Mutating an antibody Fv against elongation factor Tu

Our target is elongation factor Tu from Paenibacillaceae, possibly just one domain of it: MFELEVKDVFKITGRGYVIAGEITESGAILRNGDTLVNKEDREQKIEVNSIEMLNYGSASRKLNHIGFLTDISDEAAKALVGKRLCKK

Our starting Fv has a heavy chain (HC) and a light chain (LC), each numbered sequentially: VH: EVQLVESGGGLVQPGGSLRLSCAASGFTFGDYYMSWVRQAPGKGPEWVANISQSGTAKHYVDSVKGRFTISRDNAKNSLYLQMNSLRAEDTAVYYCARLDDDLDVLDYWGQGTLVTVSS VL: DIQMTQSPSSLSASVGDRVTVTCRASEFISHDLNWYQQKPGKAPKVLIYAASNLHSGVPSRFSGSGSGTDFTLTISSLQPEDFATYYCQQMDIPPYTFGQGTKLEIK

Folding the sequences together gives this model.
Amino acid sequence: MFELEVKDVFKITGRGYVIAGEITESGAILRNGDTLVNKEDREQKIEVNSIEMLNYGSASRKLNHIGFLTDISDEAAKALVGKRLCKK
Amino acid sequence: EVQLVESGGGLVQPGGSLRLSCAASGFTFGDYYMSWVRQAPGKGPEWVANISQSGTAKHYVDSVKGRFTISRDNAKNSLYLQMNSLRAEDTAVYYCARLDDDLDVLDYWGQGTLVTVSS
Amino acid sequence: DIQMTQSPSSLSASVGDRVTVTCRASEFISHDLNWYQQKPGKAPKVLIYAASNLHSGVPSRFSGSGSGTDFTLTISSLQPEDFATYYCQQMDIPPYTFGQGTKLEIK
Repeated sequence: MFELEVKDVFKITGRGYVIAGEITESGAILRNGDTLVNKEDREQKIEVNSIEMLNYGSASRKLNHIGFLTDISDEAAKALVGKRLCKK
Repeated sequence: EVQLVESGGGLVQPGGSLRLSCAASGFTFGDYYMSWVRQAPGKGPEWVANISQSGTAKHYVDSVKGRFTISRDNAKNSLYLQMNSLRAEDTAVYYCARLDDDLDVLDYWGQGTLVTVSS
Repeated sequence: DIQMTQSPSSLSASVGDRVTVTCRASEFISHDLNWYQQKPGKAPKVLIYAASNLHSGVPSRFSGSGSGTDFTLTISSLQPEDFATYYCQQMDIPPYTFGQGTKLEIK
């Protein structure tokens, strides 16, 4: 299924956080309205409000990266860095 | 061969405490969520608690919050349930179960240990 | 909490019969619905996960179906070793609740 390793988080004033990461499971598609789950805490659910296409330039190391907007607290967002999120 | 062996059950008075243990073998213990599930006589099972692979996330059914503590020691391949302030309604067989978090299923269970709380 | 209601509570059947048991969730859930078999004095044993997937080593006469609120377990040709109590469990919304069971007895 879809899996993402969170690499960074960015606060967007008035909109929430963009969760940015590397897609680690190919063949699955992330869509607006999907729910992701933290693999280290199965009861932590992260809503995909809007897919954000990250522009890292032309570097090949960023071709499998994606971002999405979600509404979570500052503390929750910071705690996601390094975590794996999956679509169940 | 996956094996889970519970111990520590017994007869206890209301308000008492017990500590249950579960010894795991036949799989990489630290790769799995673990659960406690109880079954009162003549009733269906009731999920009690989960613990994540590293032990950092713990979740409980509301009726045991503040009284029960799930823990694990990955170096000893052991799962624990500390039960305090026991009540008659806690009387049950307590099962240790492995949670396959990718499949969302309790795929292996121990044979259980009986806890009787009698006034 | 999501209540899981099984039907029937008990069932008598003969070896070779096709039996169907049902599980209804009190609220809409995903397909994270499991079926377990339990014999007297033993722990439950998983049969079906995610509503319809057969767990490893489970005989193919067992099958599951359903989504949302209504789920079924079917045994296509009952064998002597299938007389047991069957439980459904939802794993979608905590607390992860079980049904009250369906006891399958020999006729």

Every structure and outcome here comes from prediction, and no affinity has been measured.

1. We begin with HC A57→K and LC H31→D, and predicted affinity for the target is reduced. HC A57, in CDR-H2, rests against target D41, while LC H31, in CDR-L1, makes no lasting contact. A lysine beside an aspartate sounds attractive, but the mutant cannot be placed reliably on the target. The long side chain may not fit, though we cannot separate the two mutations. The starting Fv remains our working design.

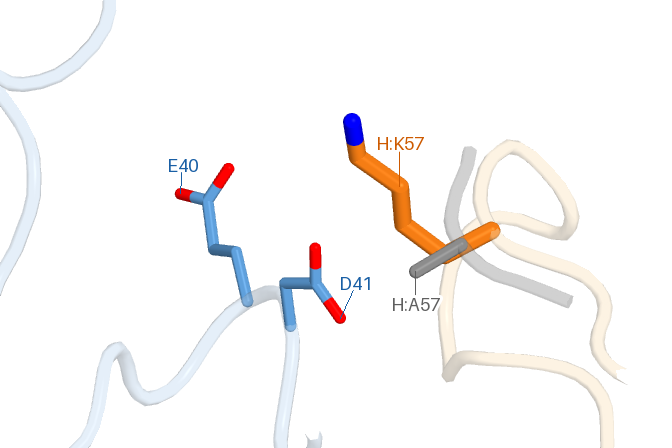
HC A57→K near target E40 and D41, with the old side chain in gray, the new one in orange and target residues in blue. Dashes in these pictures mark polar contacts in a single prediction; the description keeps to bonds found in a majority of the models.

2. Next come HC V105→A and LC P94→T, which our calculations indicate are about neutral toward complex formation. HC position 105 stays clear of the target either way. In CDR-L3, threonine keeps the proline's contact with target E43 and adds a backbone hydrogen bond to it. Elsewhere, HC Y33 and HC H59 lose hydrogen bonds to target K39 and E43 respectively, and HC D101 no longer lies against target R42. Gains and losses may cancel, and we keep neither mutation.

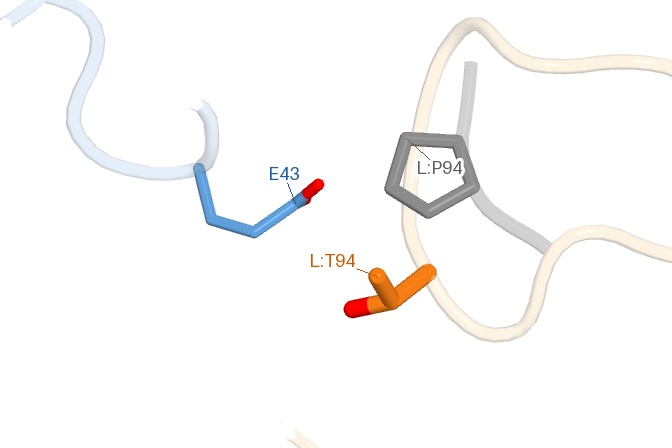
LC P94→T beside target E43.

3. Carrying HC D101→F, the Fv is predicted to be a stronger binder than the working design. This CDR-H3 aspartate forms salt bridges with target R42 and K88. Phenylalanine gives them up, keeps the backbone hydrogen bond to K88, and settles against target V37, N38, K39, R42, C86 and K88. Neighboring HC D102 also reaches target M1. Why would a ring suit such a basic patch? Lysine and arginine have long hydrocarbon stems, and together with valine and cysteine these probably offer a nonpolar surface worth covering. This mutant becomes the working design.

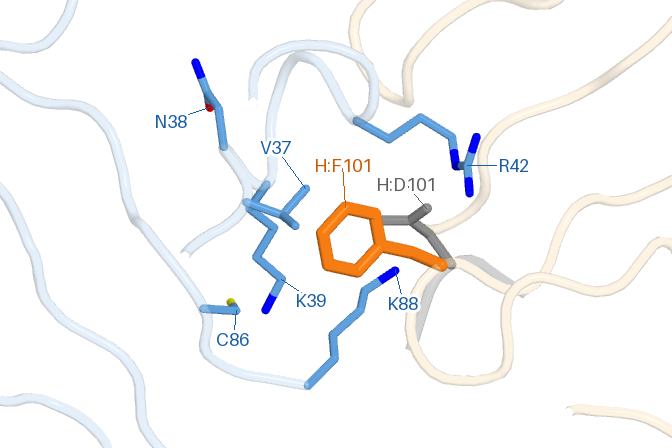
HC D101→F among target V37, N38, K39, R42, C86 and K88.

4. Together, HC S52→N and HC S54→K in CDR-H2 favor binding to the target in the model. The serine at 52 only grazes target E40, and the one at 54 has no stable partner. Now asparagine hydrogen-bonds to the E40 backbone, while lysine forms a salt bridge with its carboxylate. Longer side chains seem to close a gap, although this pair cannot tell us which matters more. We carry both forward.

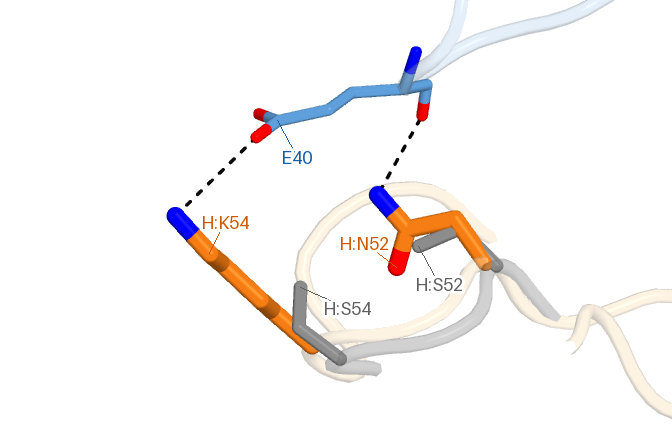
HC S52→N and HC S54→K beside target E40.

5. The mutant with HC N52→S and HC A57→F is set against the working design, and its predicted binding is far inferior. It removes the amide that bonds to the backbone of target E40 and puts a ring where a methyl group meets target D41. No dependable complex emerges. Earlier designs dock with serine at 52, so we may suspect crowding at 57, as in the first mutant, but that remains an inference. We discard both mutations.

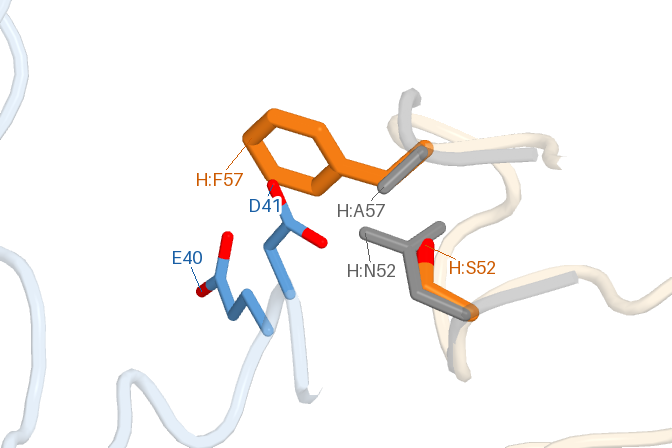
HC A57→F and HC N52→S near target E40 and D41.

6. For HC N50→T with LC Y96→D, computed affinity falls in the improved class. HC N50, in CDR-H2, only brushes target R42, and threonine lets that contact go. LC Y96, in CDR-L3, hydrogen-bonds to target R42 and E43 and leans on E43. Aspartate trades these for a salt bridge with R42. Pairing the arginine's charge is a plausible source of the gain, though neither mutation is tested alone. Both join the working design.

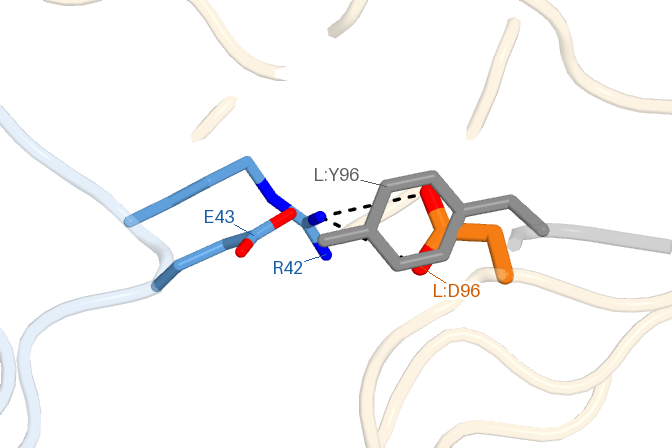
LC Y96→D beside target R42 and E43.

7. After HC F101→D and LC D96→W, predicted affinity is sharply reduced. We remove the ring covering the target patch around V37 and C86, and replace a salt-bridge partner of target R42 with a bulky indole. The model finds no convincing arrangement for this complex, so we have no new contacts to inspect. Disturbing two supports around R42 at once is probably too much. The working design stands.

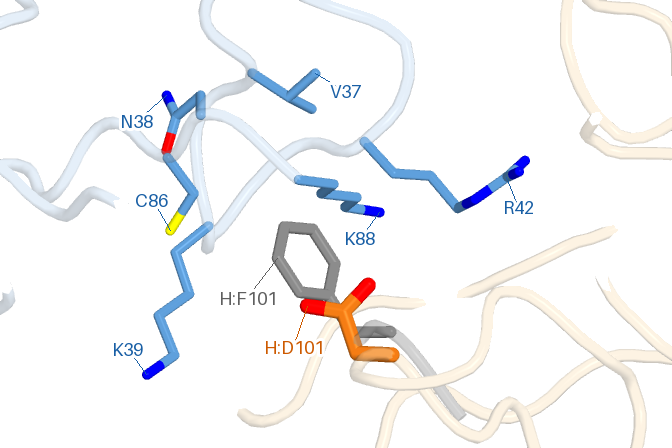
HC F101→D, with the mutant laid onto the earlier design's pose, among target V37, N38, K39, R42, C86 and K88.

8. Now take HC F101→N alone, which our calculations indicate disfavors complex formation. Asparagine hydrogen-bonds to target R42, K88 and the backbone of K39, but the ring's broad contact disappears. HC Q53 also loses its bond to the K39 backbone, and LC M91 its backbone bond to R42. Hydrogen bonds at an exposed site must compete with water, and here they apparently cannot replace nonpolar coverage. We keep phenylalanine.

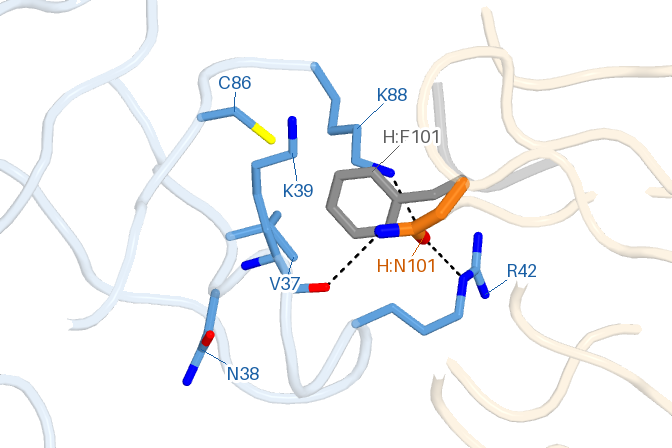
HC F101→N among target V37, N38, K39, R42, C86 and K88.

9. With HC H59→N and HC F101→W, the Fv is expected to be a much weaker binder than the working design. In CDR-H2, asparagine still touches target E43 but lacks the histidine's hydrogen bonds to target D41 and E43. Tryptophan retains target V37, K39, C86 and K88, yet misses N38 and R42, and HC Q53 lets go of the K39 backbone. The larger ring may fit less well, but either mutation could account for the drop. Neither is kept.

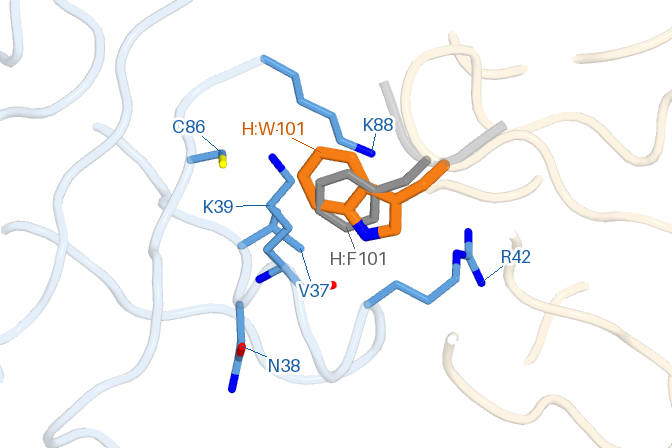
HC F101→W among target V37, N38, K39, R42, C86 and K88.

10. HC K54→G, within CDR-H2, has an essentially neutral influence on modelled binding. The salt bridge to target E40 vanishes, and glycine offers nothing in its place, so this charge pair seems to contribute little. That hints that HC N52 matters more in the fourth mutant, although we never add it by itself. Lysine stays in the working design.

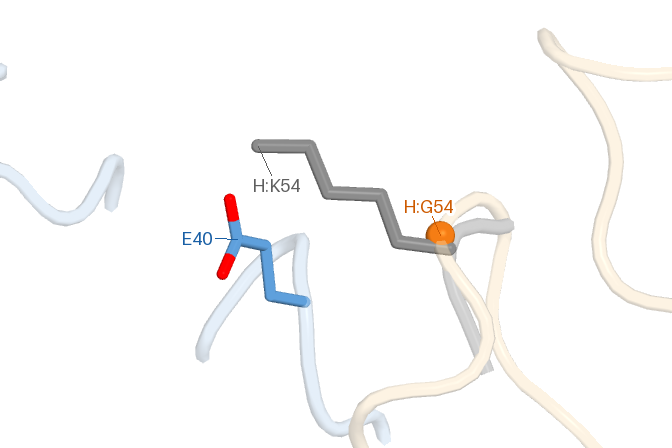
HC K54→G beside target E40.

11. We set HC H59→Y with LC H55→Y against the working design, and predicted binding is practically indistinguishable. At HC 59, tyrosine keeps the hydrogen bond to target D41 and exchanges the one to E43 for a bond to the R42 backbone, lying along both R42 and E43. HC K54 moves against target E40, while HC A57 leaves D41. LC position 55, in CDR-L2, engages the target in neither form. This looks like an even exchange, and we adopt neither mutation.

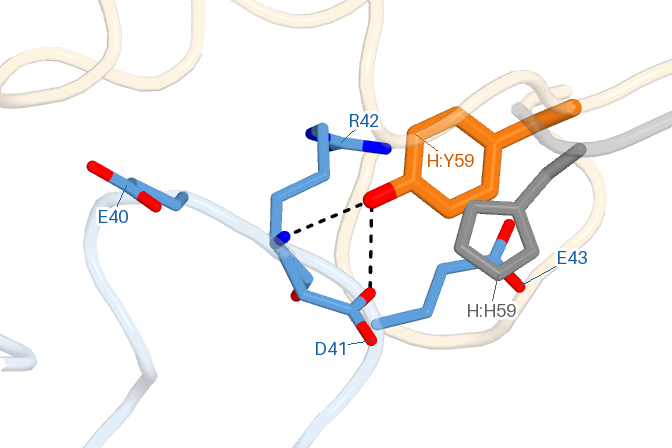
HC H59→Y near target E40, D41, R42 and E43.

12. HC Y33→E puts computed affinity in the severely compromised class. This CDR-H1 tyrosine hydrogen-bonds to the target backbone at K39, E40, D41 and R42, and nestles against K39 and R42. Glutamate keeps only the bond to the R42 backbone. HC H59 gains contact with target D41 and LC M91 with R42, but LC D96 ends up near the like charge of target E43. The tyrosine probably anchors this whole loop, and a flexible acid is a poor substitute beside an already acidic stretch. We retain it.

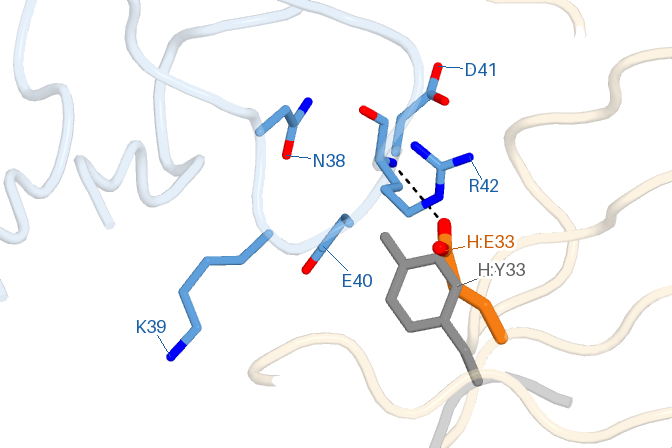
HC Y33→E beside target N38, K39, E40, D41 and R42.

13. After HC D104→N, predicted affinity is about unchanged. This CDR-H3 aspartate bridges target R42 and K88, whereas the neutral amide only hydrogen-bonds to R42. HC F101 also loses its hold on K88, but LC D32 steps in with a salt bridge to that lysine. That compensation may explain why the charge seems dispensable. We stay with aspartate.

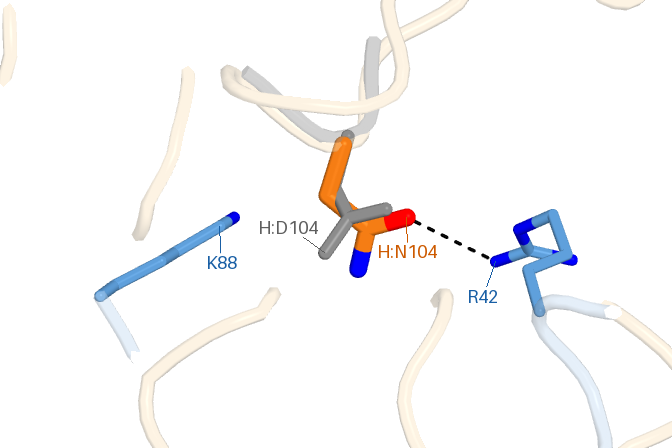
HC D104→N beside target R42 and K88.

14. For LC S30→D, our calculations indicate a roughly neutral effect on complex formation. Neither serine nor aspartate at this CDR-L1 position makes a sustained contact with the target. The added charge presumably has no partner within reach, and we leave it out.

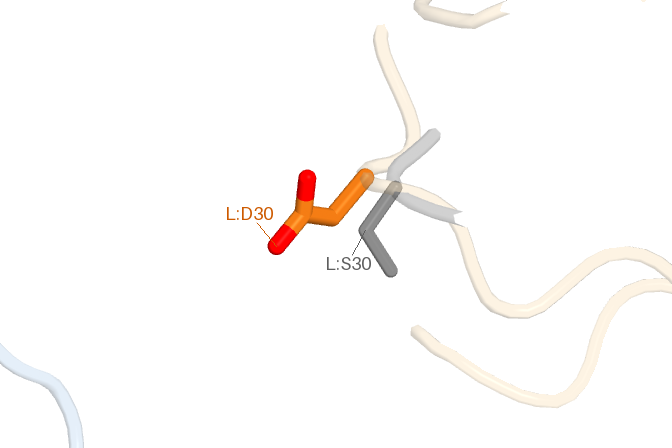
LC S30→D, with no target residue close enough to be drawn.

15. Carrying HC H59→Y alone, the Fv is predicted to bind much like the working design. Again tyrosine trades the histidine's hydrogen bond to target E43 for one to the R42 backbone, keeps the bond to D41, and lies against R42 and E43. Again HC A57 loses target D41. Either polar ring appears to serve, which also suggests that LC H55→Y does little in the eleventh mutant. Histidine stays.

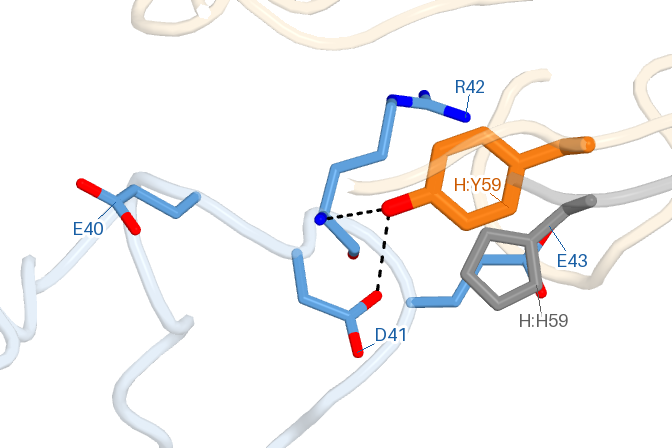
HC H59→Y near target E40, D41, R42 and E43.

16. Within CDR-H3, HC F101→I and HC D104→W together strongly disfavor binding in the model. Isoleucine touches only target R42. Tryptophan reaches target V37, R42 and K88, but sacrifices the aspartate's salt bridges. HC D102 now pairs with target K39 while approaching the like charge of target E3, and LC D32 meets K88. HC Q53 loses the K39 backbone, and LC D92 its salt bridge to target K45. Moving the ring along the loop seems to unsettle the wider interface, though we cannot apportion the loss. We keep neither mutation.

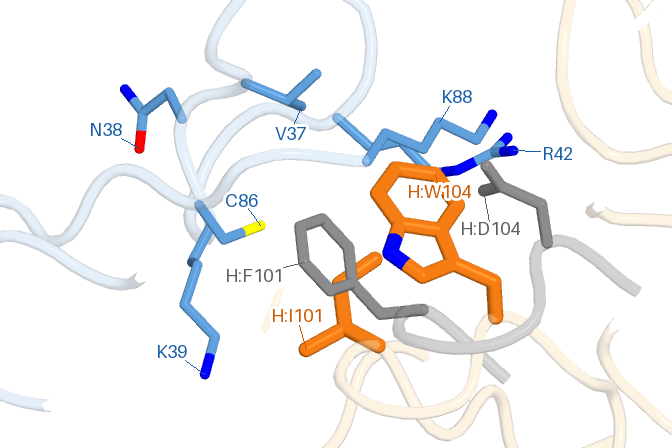
HC F101→I and HC D104→W among target V37, N38, K39, R42, C86 and K88.

Our best design is therefore the sixth mutant, which carries HC N50→T, S52→N, S54→K and D101→F, plus LC Y96→D. It is predicted to bind far better than the starting Fv, with moderate confidence in the modelled interface.

Here is its sequence: VH: EVQLVESGGGLVQPGGSLRLSCAASGFTFGDYYMSWVRQAPGKGPEWVATINQKGTAKHYVDSVKGRFTISRDNAKNSLYLQMNSLRAEDTAVYYCARLDFDLDVLDYWGQGTLVTVSS VL: DIQMTQSPSSLSASVGDRVTVTCRASEFISHDLNWYQQKPGKAPKVLIYAASNLHSGVPSRFSGSGSGTDFTLTISSLQPEDFATYYCQQMDIPPDTFGQGTKLEIK

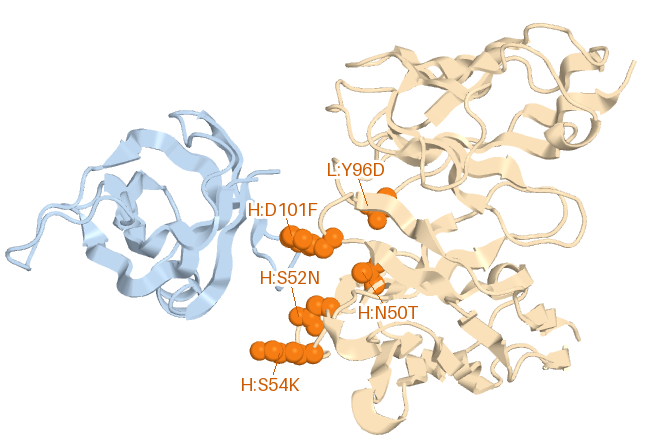
The whole final complex, with the target in pale blue, the binder in pale orange and side chains that differ from the start as orange spheres.

So what does this target want? The predictions favor a binder that grips its K39 to E43 loop and covers the adjoining patch of V37, N38, C86 and K88. The clearest preferences are tyrosine at HC 33, to hold the loop's backbone, and phenylalanine at HC 101, to cover the patch. Around them, the favored design has asparagine at HC 52 for the backbone of target E40, and aspartate at LC 96 for target R42, although each arrives with a companion mutation. HC 59 accepts histidine or tyrosine beside target D41 and E43. The salt bridges from HC 54 and HC 104 can each be lost with little predicted cost.

The predictions argue against an acid at HC 33 and small polar side chains at HC 101. With less certainty, since these appear only in paired mutations, they also discourage tryptophan or isoleucine at HC 101, asparagine at HC 59, long or bulky residues at HC 57, and tryptophan at HC 104 or LC 96. Charged as this surface is, the models appear to reward a well-fitted ring and a firm hold on the backbone more consistently than another charge pair.